The surface at issue is a mostly helical patch, part greasy and part polar, on the FAD assembly factor SdhE from Rhodobacterales. The binder that covers it is a nanobody (VHH) of 116 residues.

Target sequence: MSEPREIRLKRLRLRAWHRGIKEMDLILGGWADRNLSDATDADLDAFEAVMAEADHDLYQWISGQAEAPSELSAMVDRIGADMRPTLGRGA

Starting nanobody: EVQLVESGGGLVQAGGSLGLSCSASGLTSSDYAMGWYRQAPGKQREFVARILSGGMTLYADTVKGRFTISRDNAKNTVYLQMNSLKPEDTAVYYCSSGYLLLDLYWGQGTLVTVSS

The predicted pose of the binder on its target:
């Protein structure tokens, strides 16, 4: 049976914050905290697909060091763009 | 204030090896990623390698298998071991330190020249 939305959001947020690498926790967990509650089901599916990838690949894609696969690129780009305001004033 | 100081650059023959190090001062935590970029004359600065605070490493495709990045968090020092060097590796190598997706601090650079 389908997972209730509230339970799905909790599960995805926990996965996002428990990557085991601090930078990835902040990137994915931060995005989840700011965006999951308003996400469409399609957005949730895309985010879950992104989170299924290895952190090494995700970091390279989100930072722009490598191109994401086309099926993931829209969500990867959203995550990167969302982080820009959070990083705010640079040095 | 944060300062990054590179060392270890020099002249090496093709096929040789060279180790670079970069000492950071003024960092108050080990949460920063550290990395290396390089710039050949007349070219744009390009990414070489990065090591995250938890130890995950990333490499440009052009150096994979030849270069190894490592860090000593107690000393706030990052290392780049460069093996099987080629003339196209000739560049000024810059140490960087950053938070999340940003490179916030840069060293002055150390020149590596690989002769054929």
């Amino acid at each position: 049976m389908s997972e209730p939305r509230e339970i799905r959001l909790k599960r995805l947020r926990l996965r996002a914050w428990h990557r085991g690498i601090k930078e990835m926790d902040l990137i994915l967990g931060g995005w989840a905290d700011r965006n999951l509650s308003d996400a469409t089901d399609a957005d949730l599916d895309a985010f879950e697909a992104v989170m299924a990838e290895a952190d090494h690949d995700l970091y390279q894609w989100i930072s722009g060091q490598a191109e994401a696969p086309s099926e993931l690129s829209a969500m990867v780009d959203r995550i990167g763009a969302d982080m820009r305001p959070t990083l705010g004033r640079g040095a | 204030e944060v300062q990054l100081v590179e060392s270890g650059g020099g002249l090496v023959q093709a096929g040789g090896s060279l180790g670079l190090s970069c000492s950071a001062s003024g960092l108050t935590s080990s949460d920063y990623a550290m990395g290396w970029y390089r710039q050949a004359p007349g070219k744009q600065r390009e990414f070489v390698a990065r090591i995250l605070s938890g130890g995950m490493t990333l490499y440009a495709d052009t150096v994979k298998g030849r270069f190894t990045i490592s860090r000593d968090n107690a000393k706030n020092t990052v290392y780049l071991q460069m093996n099987s060097l080629k003339p196209e590796d000739t560049a000024v190598y810059y140490c960087s330190s950053g938070y999340l997706l940003l490179d916030l601090y840069w060293g002055q650079g150390t020149l590596v020249t690989v002769s054929s």

Residues are numbered sequentially along each chain, without an antibody numbering scheme. Every structure and every change in binding here is calculated by a computer model, and none is measured. Each round makes substitutions in the working design, the best one so far, and is judged against it.

In round 1, what comes of Leu58Phe/Leu102Trp, in the nanobody's CDR2 and CDR3 loops?

Prediction: A large gain, and this becomes the working design. The starting nanobody cannot be placed on the target with confidence. Now Phe58 rests against the target's His56, Tyr59 and Gln60, while Trp102 lies along its Arg84, Pro85 and Arg89. Broad aromatic rings plausibly cover these surfaces better than leucines, but this round cannot divide the credit.

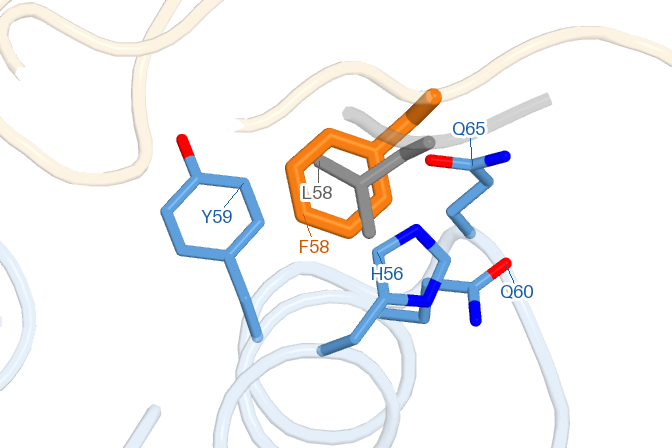
Leu58Phe beside the target's His56, Tyr59, Gln60 and Gln65, with the old side chain gray, the new one orange and target residues blue. Here and below, any dashes link polar atoms that lie close in one sampled model; the description keeps to bonds found in a majority of the models.

What does round 2 show for Ser30Gln, in CDR1?

Prediction: Essentially no change, so Ser30 stays. Neither the short serine nor the longer glutamine keeps up any contact with the target.

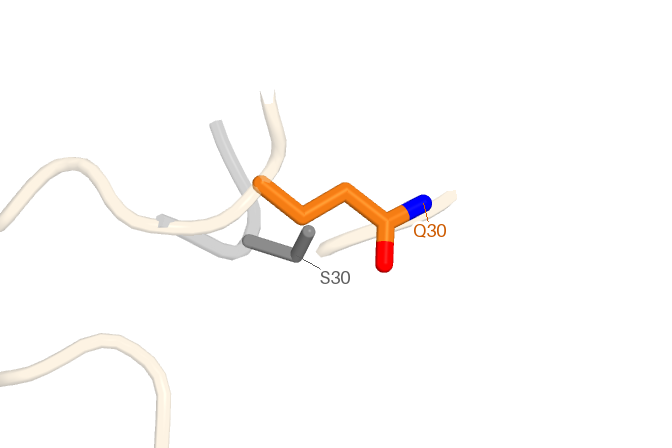
Ser30Gln, with no target residue near enough to draw.

How does Leu52His/Tyr59Ser, both in CDR2, fare in round 3?

Prediction: The pair brings a large loss and is discarded. Leu52 sits against the target's Glu23 and Tyr59, and the nanobody's own Tyr59 grazes the target's Gln65. After the substitutions, the binding position is uncertain. Putting a polar ring in place of leucine could be responsible, as could removing the tyrosine ring, or both.

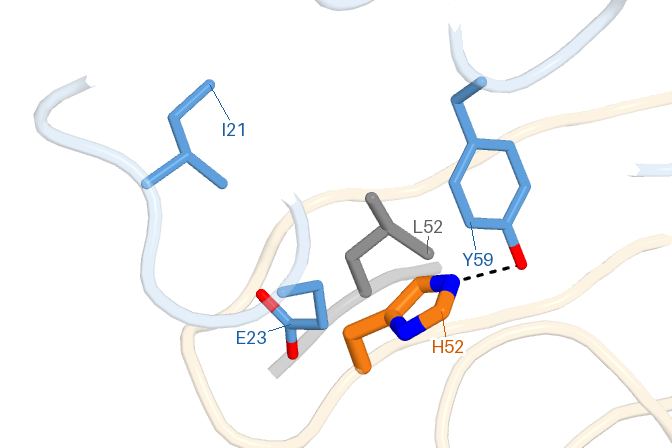
Leu52His near the target's Ile21, Glu23 and Tyr59.

Round 4 tries Phe58Ile in CDR2. What follows?

Prediction: A loss, and Phe58 is retained. Isoleucine still meets the target's Tyr59 and Gln60 but misses His56, and a new contact between the nanobody's Met56 and the target's Tyr59 does not compensate. A greasy side chain alone seems insufficient here, since the flat ring spans more of the patch.

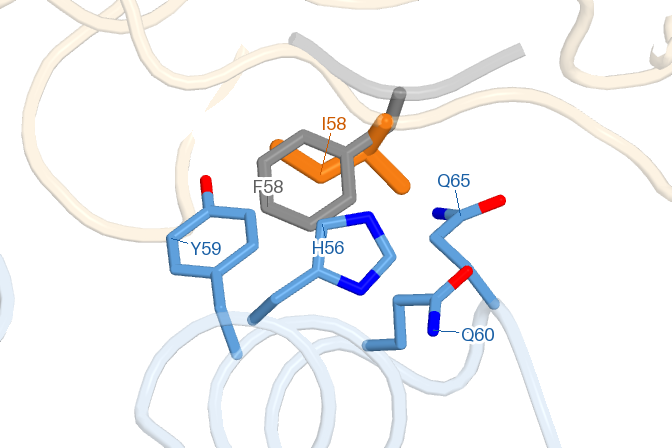
Phe58Ile with the target's His56, Tyr59, Gln60 and Gln65.

What happens with Met56Phe, also in CDR2, in round 5?

Prediction: This comes out as a loss, leaving Met56 in place. Methionine fits against the target's Ile21, Asp55 and His56, whereas phenylalanine keeps only Ile21. The loss comes despite a new hydrogen bond from the nanobody's Arg50 to the target's Tyr59. A flexible chain probably follows this surface better than a rigid ring.

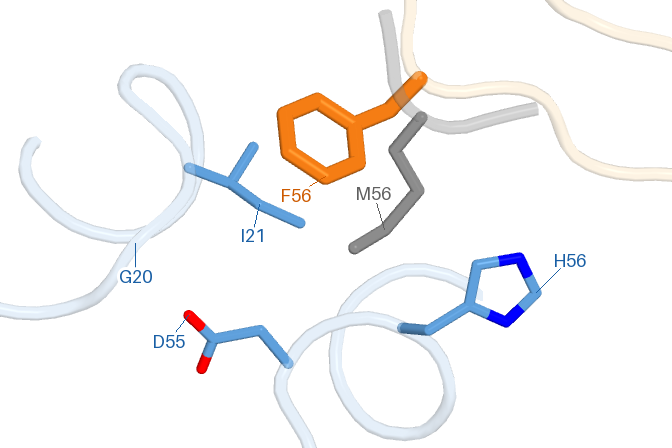
Met56Phe near the target's Gly20, Ile21, Asp55 and His56.

What is the effect of Trp102Glu, in CDR3, in round 6?

Prediction: Binding is about level, and Trp102 remains. Glutamate touches the target's Arg84, without forming a salt bridge, and gives up Pro85 and Arg89. Those tryptophan contacts therefore look dispensable, which suggests, without proving, that Phe58 matters more in round 1.

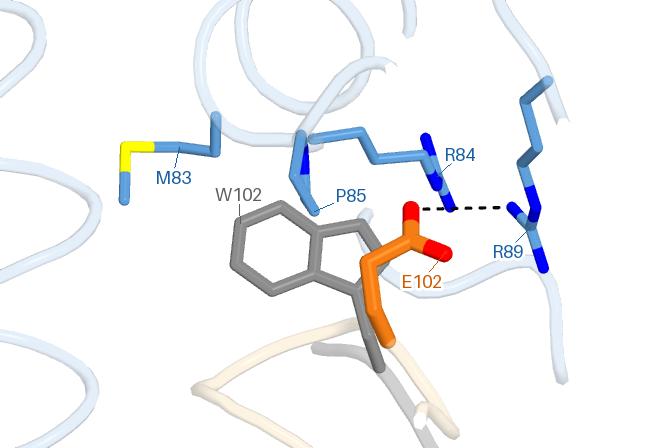
Trp102Glu with the target's Met83, Arg84, Pro85 and Arg89.

Where does Tyr32Met, in CDR1, leave the design in round 7?

Prediction: Much where it was, so Tyr32 is kept. Tyrosine only brushes the target's Glu23, and methionine makes no lasting contact. So light a touch apparently contributes little.

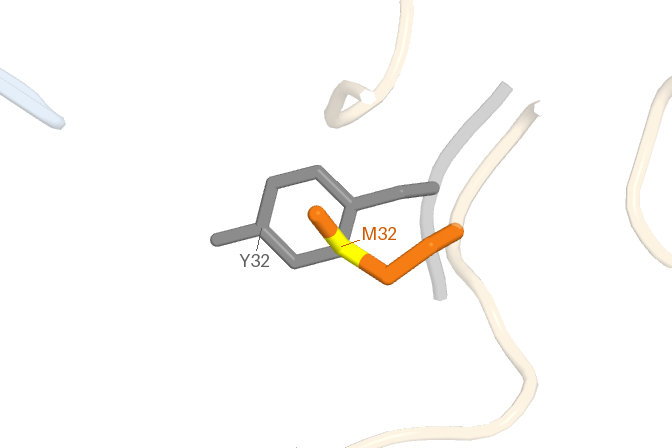
Tyr32Met, with no target residue within drawing range.

In round 8, what does Phe58Asn do?

Prediction: It causes a large loss and is dropped. With a small polar amide replacing the ring that covers the target's His56, Tyr59 and Gln60, the model no longer settles on a binding position. The order of phenylalanine, then isoleucine, then asparagine suggests that this spot rewards a broad nonpolar face.

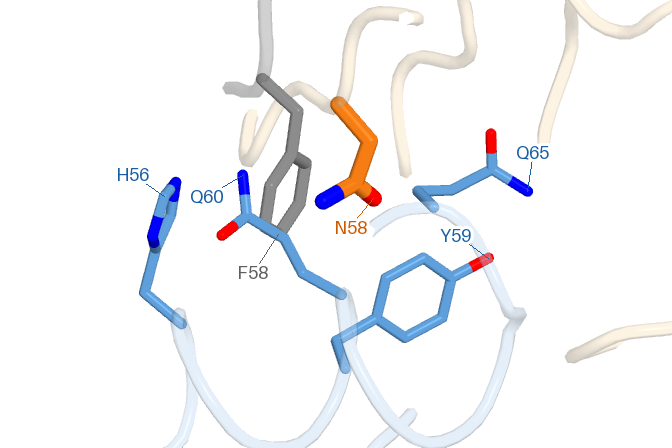
Phe58Asn beside the target's His56, Tyr59, Gln60 and Gln65.

How does Ser30Gly, in CDR1, turn out in round 9?

Prediction: No real difference, and the working design stands. Glycine, like serine and glutamine, does not engage the target, consistent with a position outside the interface.

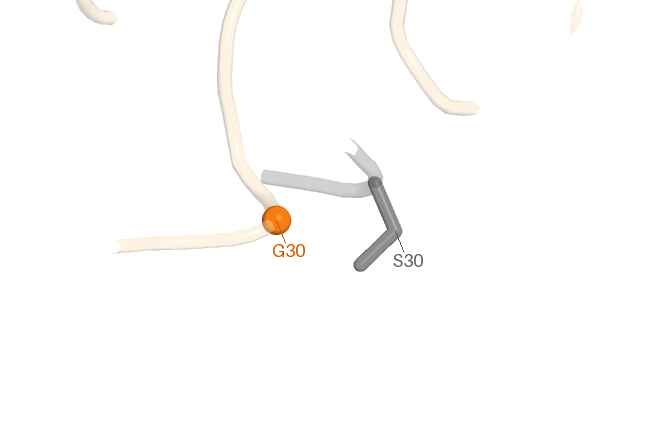
Ser30Gly, with no target residue close enough to show.

What results from Ala33Val, in CDR1, in round 10?

Prediction: The gain is large, and Val33 joins the working design. Alanine only skims the target's Glu23 and Tyr59, while valine presses against Glu23. Its extra methyl groups probably fill a gap there, as even a charged residue offers a nonpolar stem to lean on. The gain comes even though the nanobody's Trp102 leaves the target's Arg84.

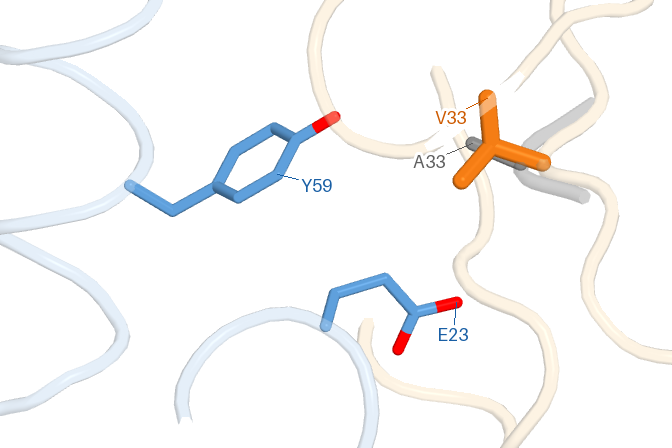
Ala33Val next to the target's Glu23 and Tyr59.

Round 11 combines Val33Ala/Ser53Asp, in CDR1 and CDR2. What is the result?

Prediction: A large loss, so neither is adopted. Ala33 lacks valine's contact with the target's Glu23. Ser53 hydrogen-bonds to Glu23 through both backbone and side chain, but aspartate keeps only the backbone bond and brings a negative charge close to that glutamate. A new salt bridge from Asp53 to the target's Lys22 and the return of Trp102 to the target's Arg84 do not offset this. Undoing round 10 could explain the loss by itself, so the aspartate's share is unknown.

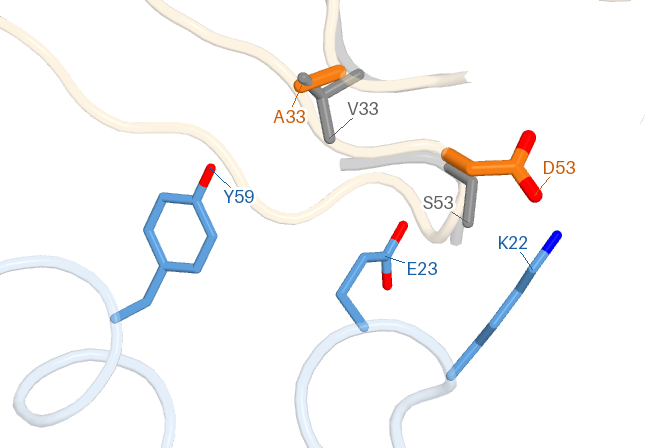
Val33Ala/Ser53Asp with the target's Lys22, Glu23 and Tyr59.

What about Leu101Ile, in CDR3, in round 12?

Prediction: A gain, and Ile101 is carried forward. Both side chains nestle among the target's Tyr59, Ile62, Ser63 and Met83. Isoleucine gives up the target's Ile27, and the nanobody's Trp102 loses the target's Leu87, so the contacts do not explain the improvement. Branching nearer the backbone may simply suit this hollow.

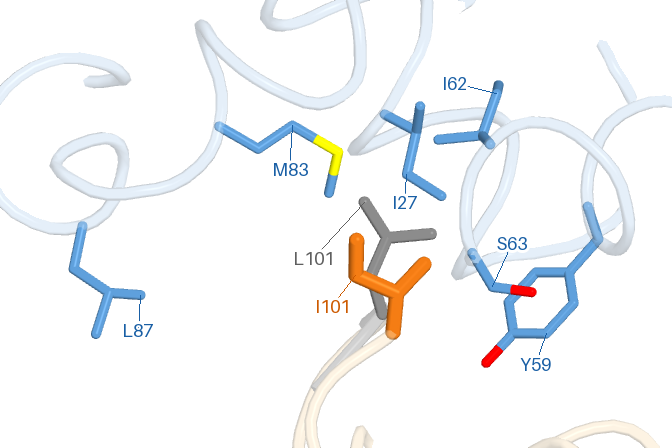
Leu101Ile among the target's Ile27, Tyr59, Ile62, Ser63, Met83 and Leu87.

In round 13, what follows from Tyr99Arg, in CDR3?

Prediction: The design holds steady, and Tyr99 stays. Tyrosine and arginine each just graze the target's Leu26, probably too lightly for ring or charge to matter.

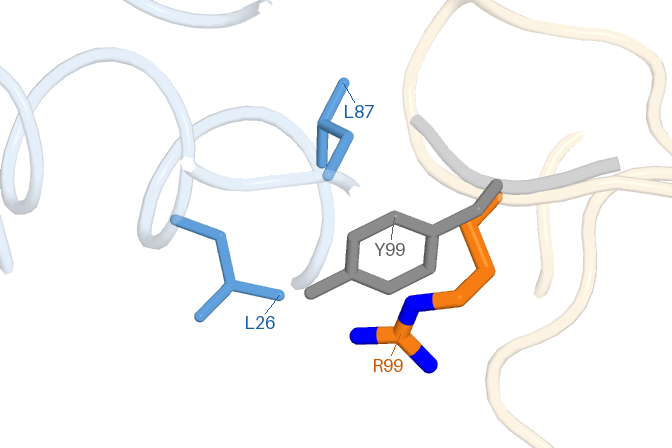
Tyr99Arg near the target's Leu26 and Leu87.

How does round 14 go with Leu100Gln, also in CDR3?

Prediction: A large loss rules out the glutamine. Leu100 tucks against the target's Glu23, Leu26, Ile27 and Met83, and its backbone hydrogen-bonds to the target's Tyr59. With glutamine, no reliable binding position emerges. The side chains are similar in size, so the likely problem is burying a polar amide in mostly greasy surroundings.

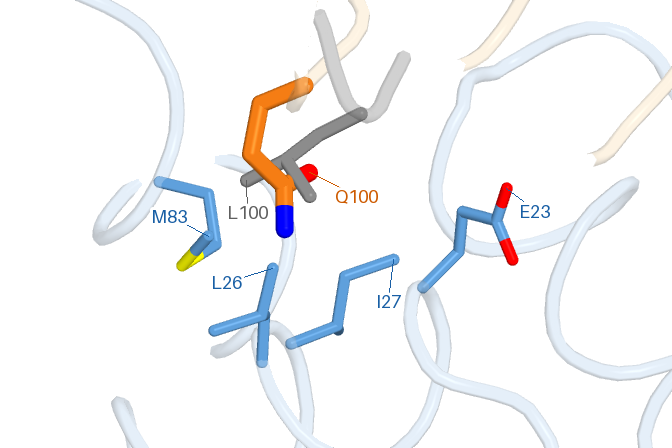
Leu100Gln among the target's Glu23, Leu26, Ile27 and Met83.

What comes of Asp31Ala/Thr57Val, in CDR1 and CDR2, in round 15?

Prediction: Together they give a large loss and are set aside. Asp31 lies against the target's Lys22 and forms a salt bridge with it, while alanine does neither. Val57 keeps threonine's backbone hydrogen bond to the target's His56. The nanobody also shifts: its Tyr32 meets the target's Lys22 and Glu23 and its Trp102 meets Ile27, but its Leu100 loses the bond to the target's Tyr59 and its Ile101 leaves Met83. This disturbance of CDR3 may be the cost, though it cannot be assigned to either substitution.

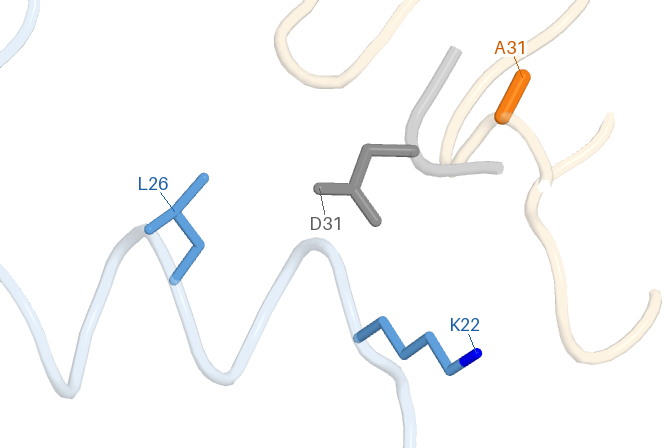
Asp31Ala near the target's Lys22 and Leu26.

What does Thr57Gln, in CDR2, do in round 16?

Prediction: No appreciable change, so Thr57 remains. The hydrogen bond to the target's His56 persists, as it uses the nanobody's backbone. Elsewhere, the nanobody's Tyr99 settles against the target's Leu26, and its Asp31 loses the salt bridge to the target's Lys22. That bridge alone may therefore not account for round 15.

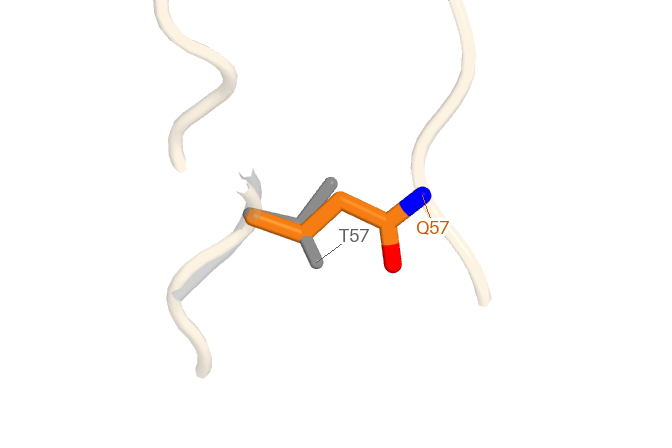
Thr57Gln, with no target residue near enough to appear.

In round 17, how does Leu52Asn/Ser53Asp, in CDR2, fare?

Prediction: The outcome is a large loss, and the working design is unchanged. Leu52's contacts with the target's Glu23 and Tyr59, and Ser53's hydrogen bonds to Glu23, give way to an uncertain binding position. Lost nonpolar contact and repulsion from Glu23 are both plausible causes, but neither position is ever varied alone.

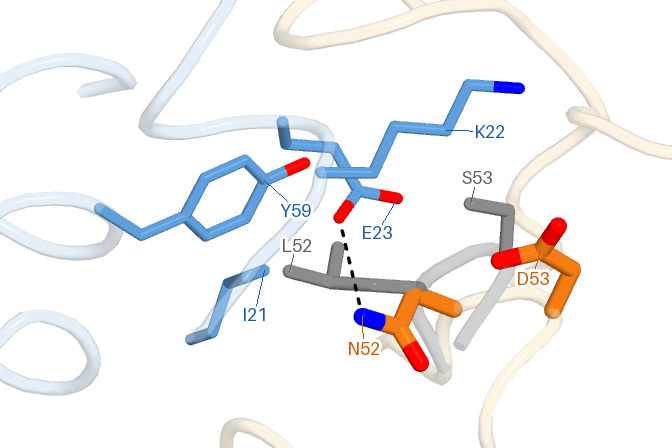
Leu52Asn/Ser53Asp with the target's Ile21, Lys22, Glu23 and Tyr59.

The best design overall is the one from round 12, carrying Ala33Val/Leu58Phe/Leu101Ile/Leu102Trp. It shows a large predicted gain over the start, with a confidently modelled interface.

Final nanobody: EVQLVESGGGLVQAGGSLGLSCSASGLTSSDYVMGWYRQAPGKQREFVARILSGGMTFYADTVKGRFTISRDNAKNTVYLQMNSLKPEDTAVYYCSSGYLIWDLYWGQGTLVTVSS

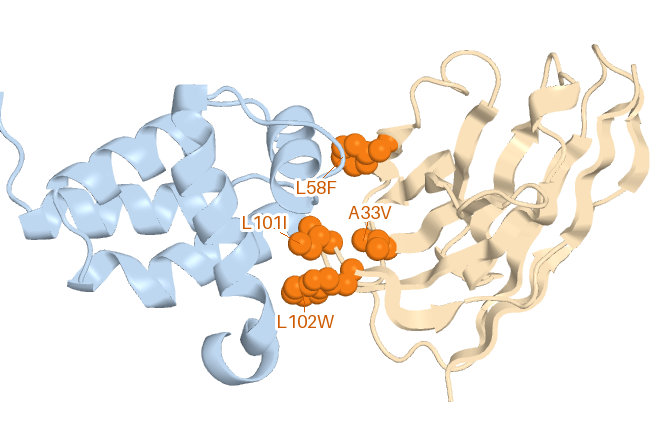
The whole final complex, with the target pale blue, the nanobody pale orange and the side chains that differ from the start as orange spheres.

What does this target want from a binder?

The predictions favor well-fitted nonpolar side chains around the target's Glu23 and Tyr59. In the nanobody, that means an aromatic Phe58 across the target's His56, Tyr59 and Gln60, and a flexible Met56 against its Ile21 and His56. In CDR3, they favor Leu100 in the greasy patch formed by the target's Leu26, Ile27 and Met83, with Ile101 beside the target's Tyr59, Ile62, Ser63 and Met83. Valine is preferred to alanine at nanobody position 33, against the target's Glu23.

Leu52, the hydrogen-bonding Ser53, Asp31 and the nanobody's Tyr59 are sensible to keep, although the evidence for them comes only from paired substitutions. Nanobody positions 30, 32, 99 and 102 tolerate the replacements tried, and position 57 accepts glutamine. The predictions argue against polar amides at nanobody positions 58 and 100, a smaller branched chain at 58, a rigid ring at 56 and, more tentatively, a negative charge next to the target's Glu23.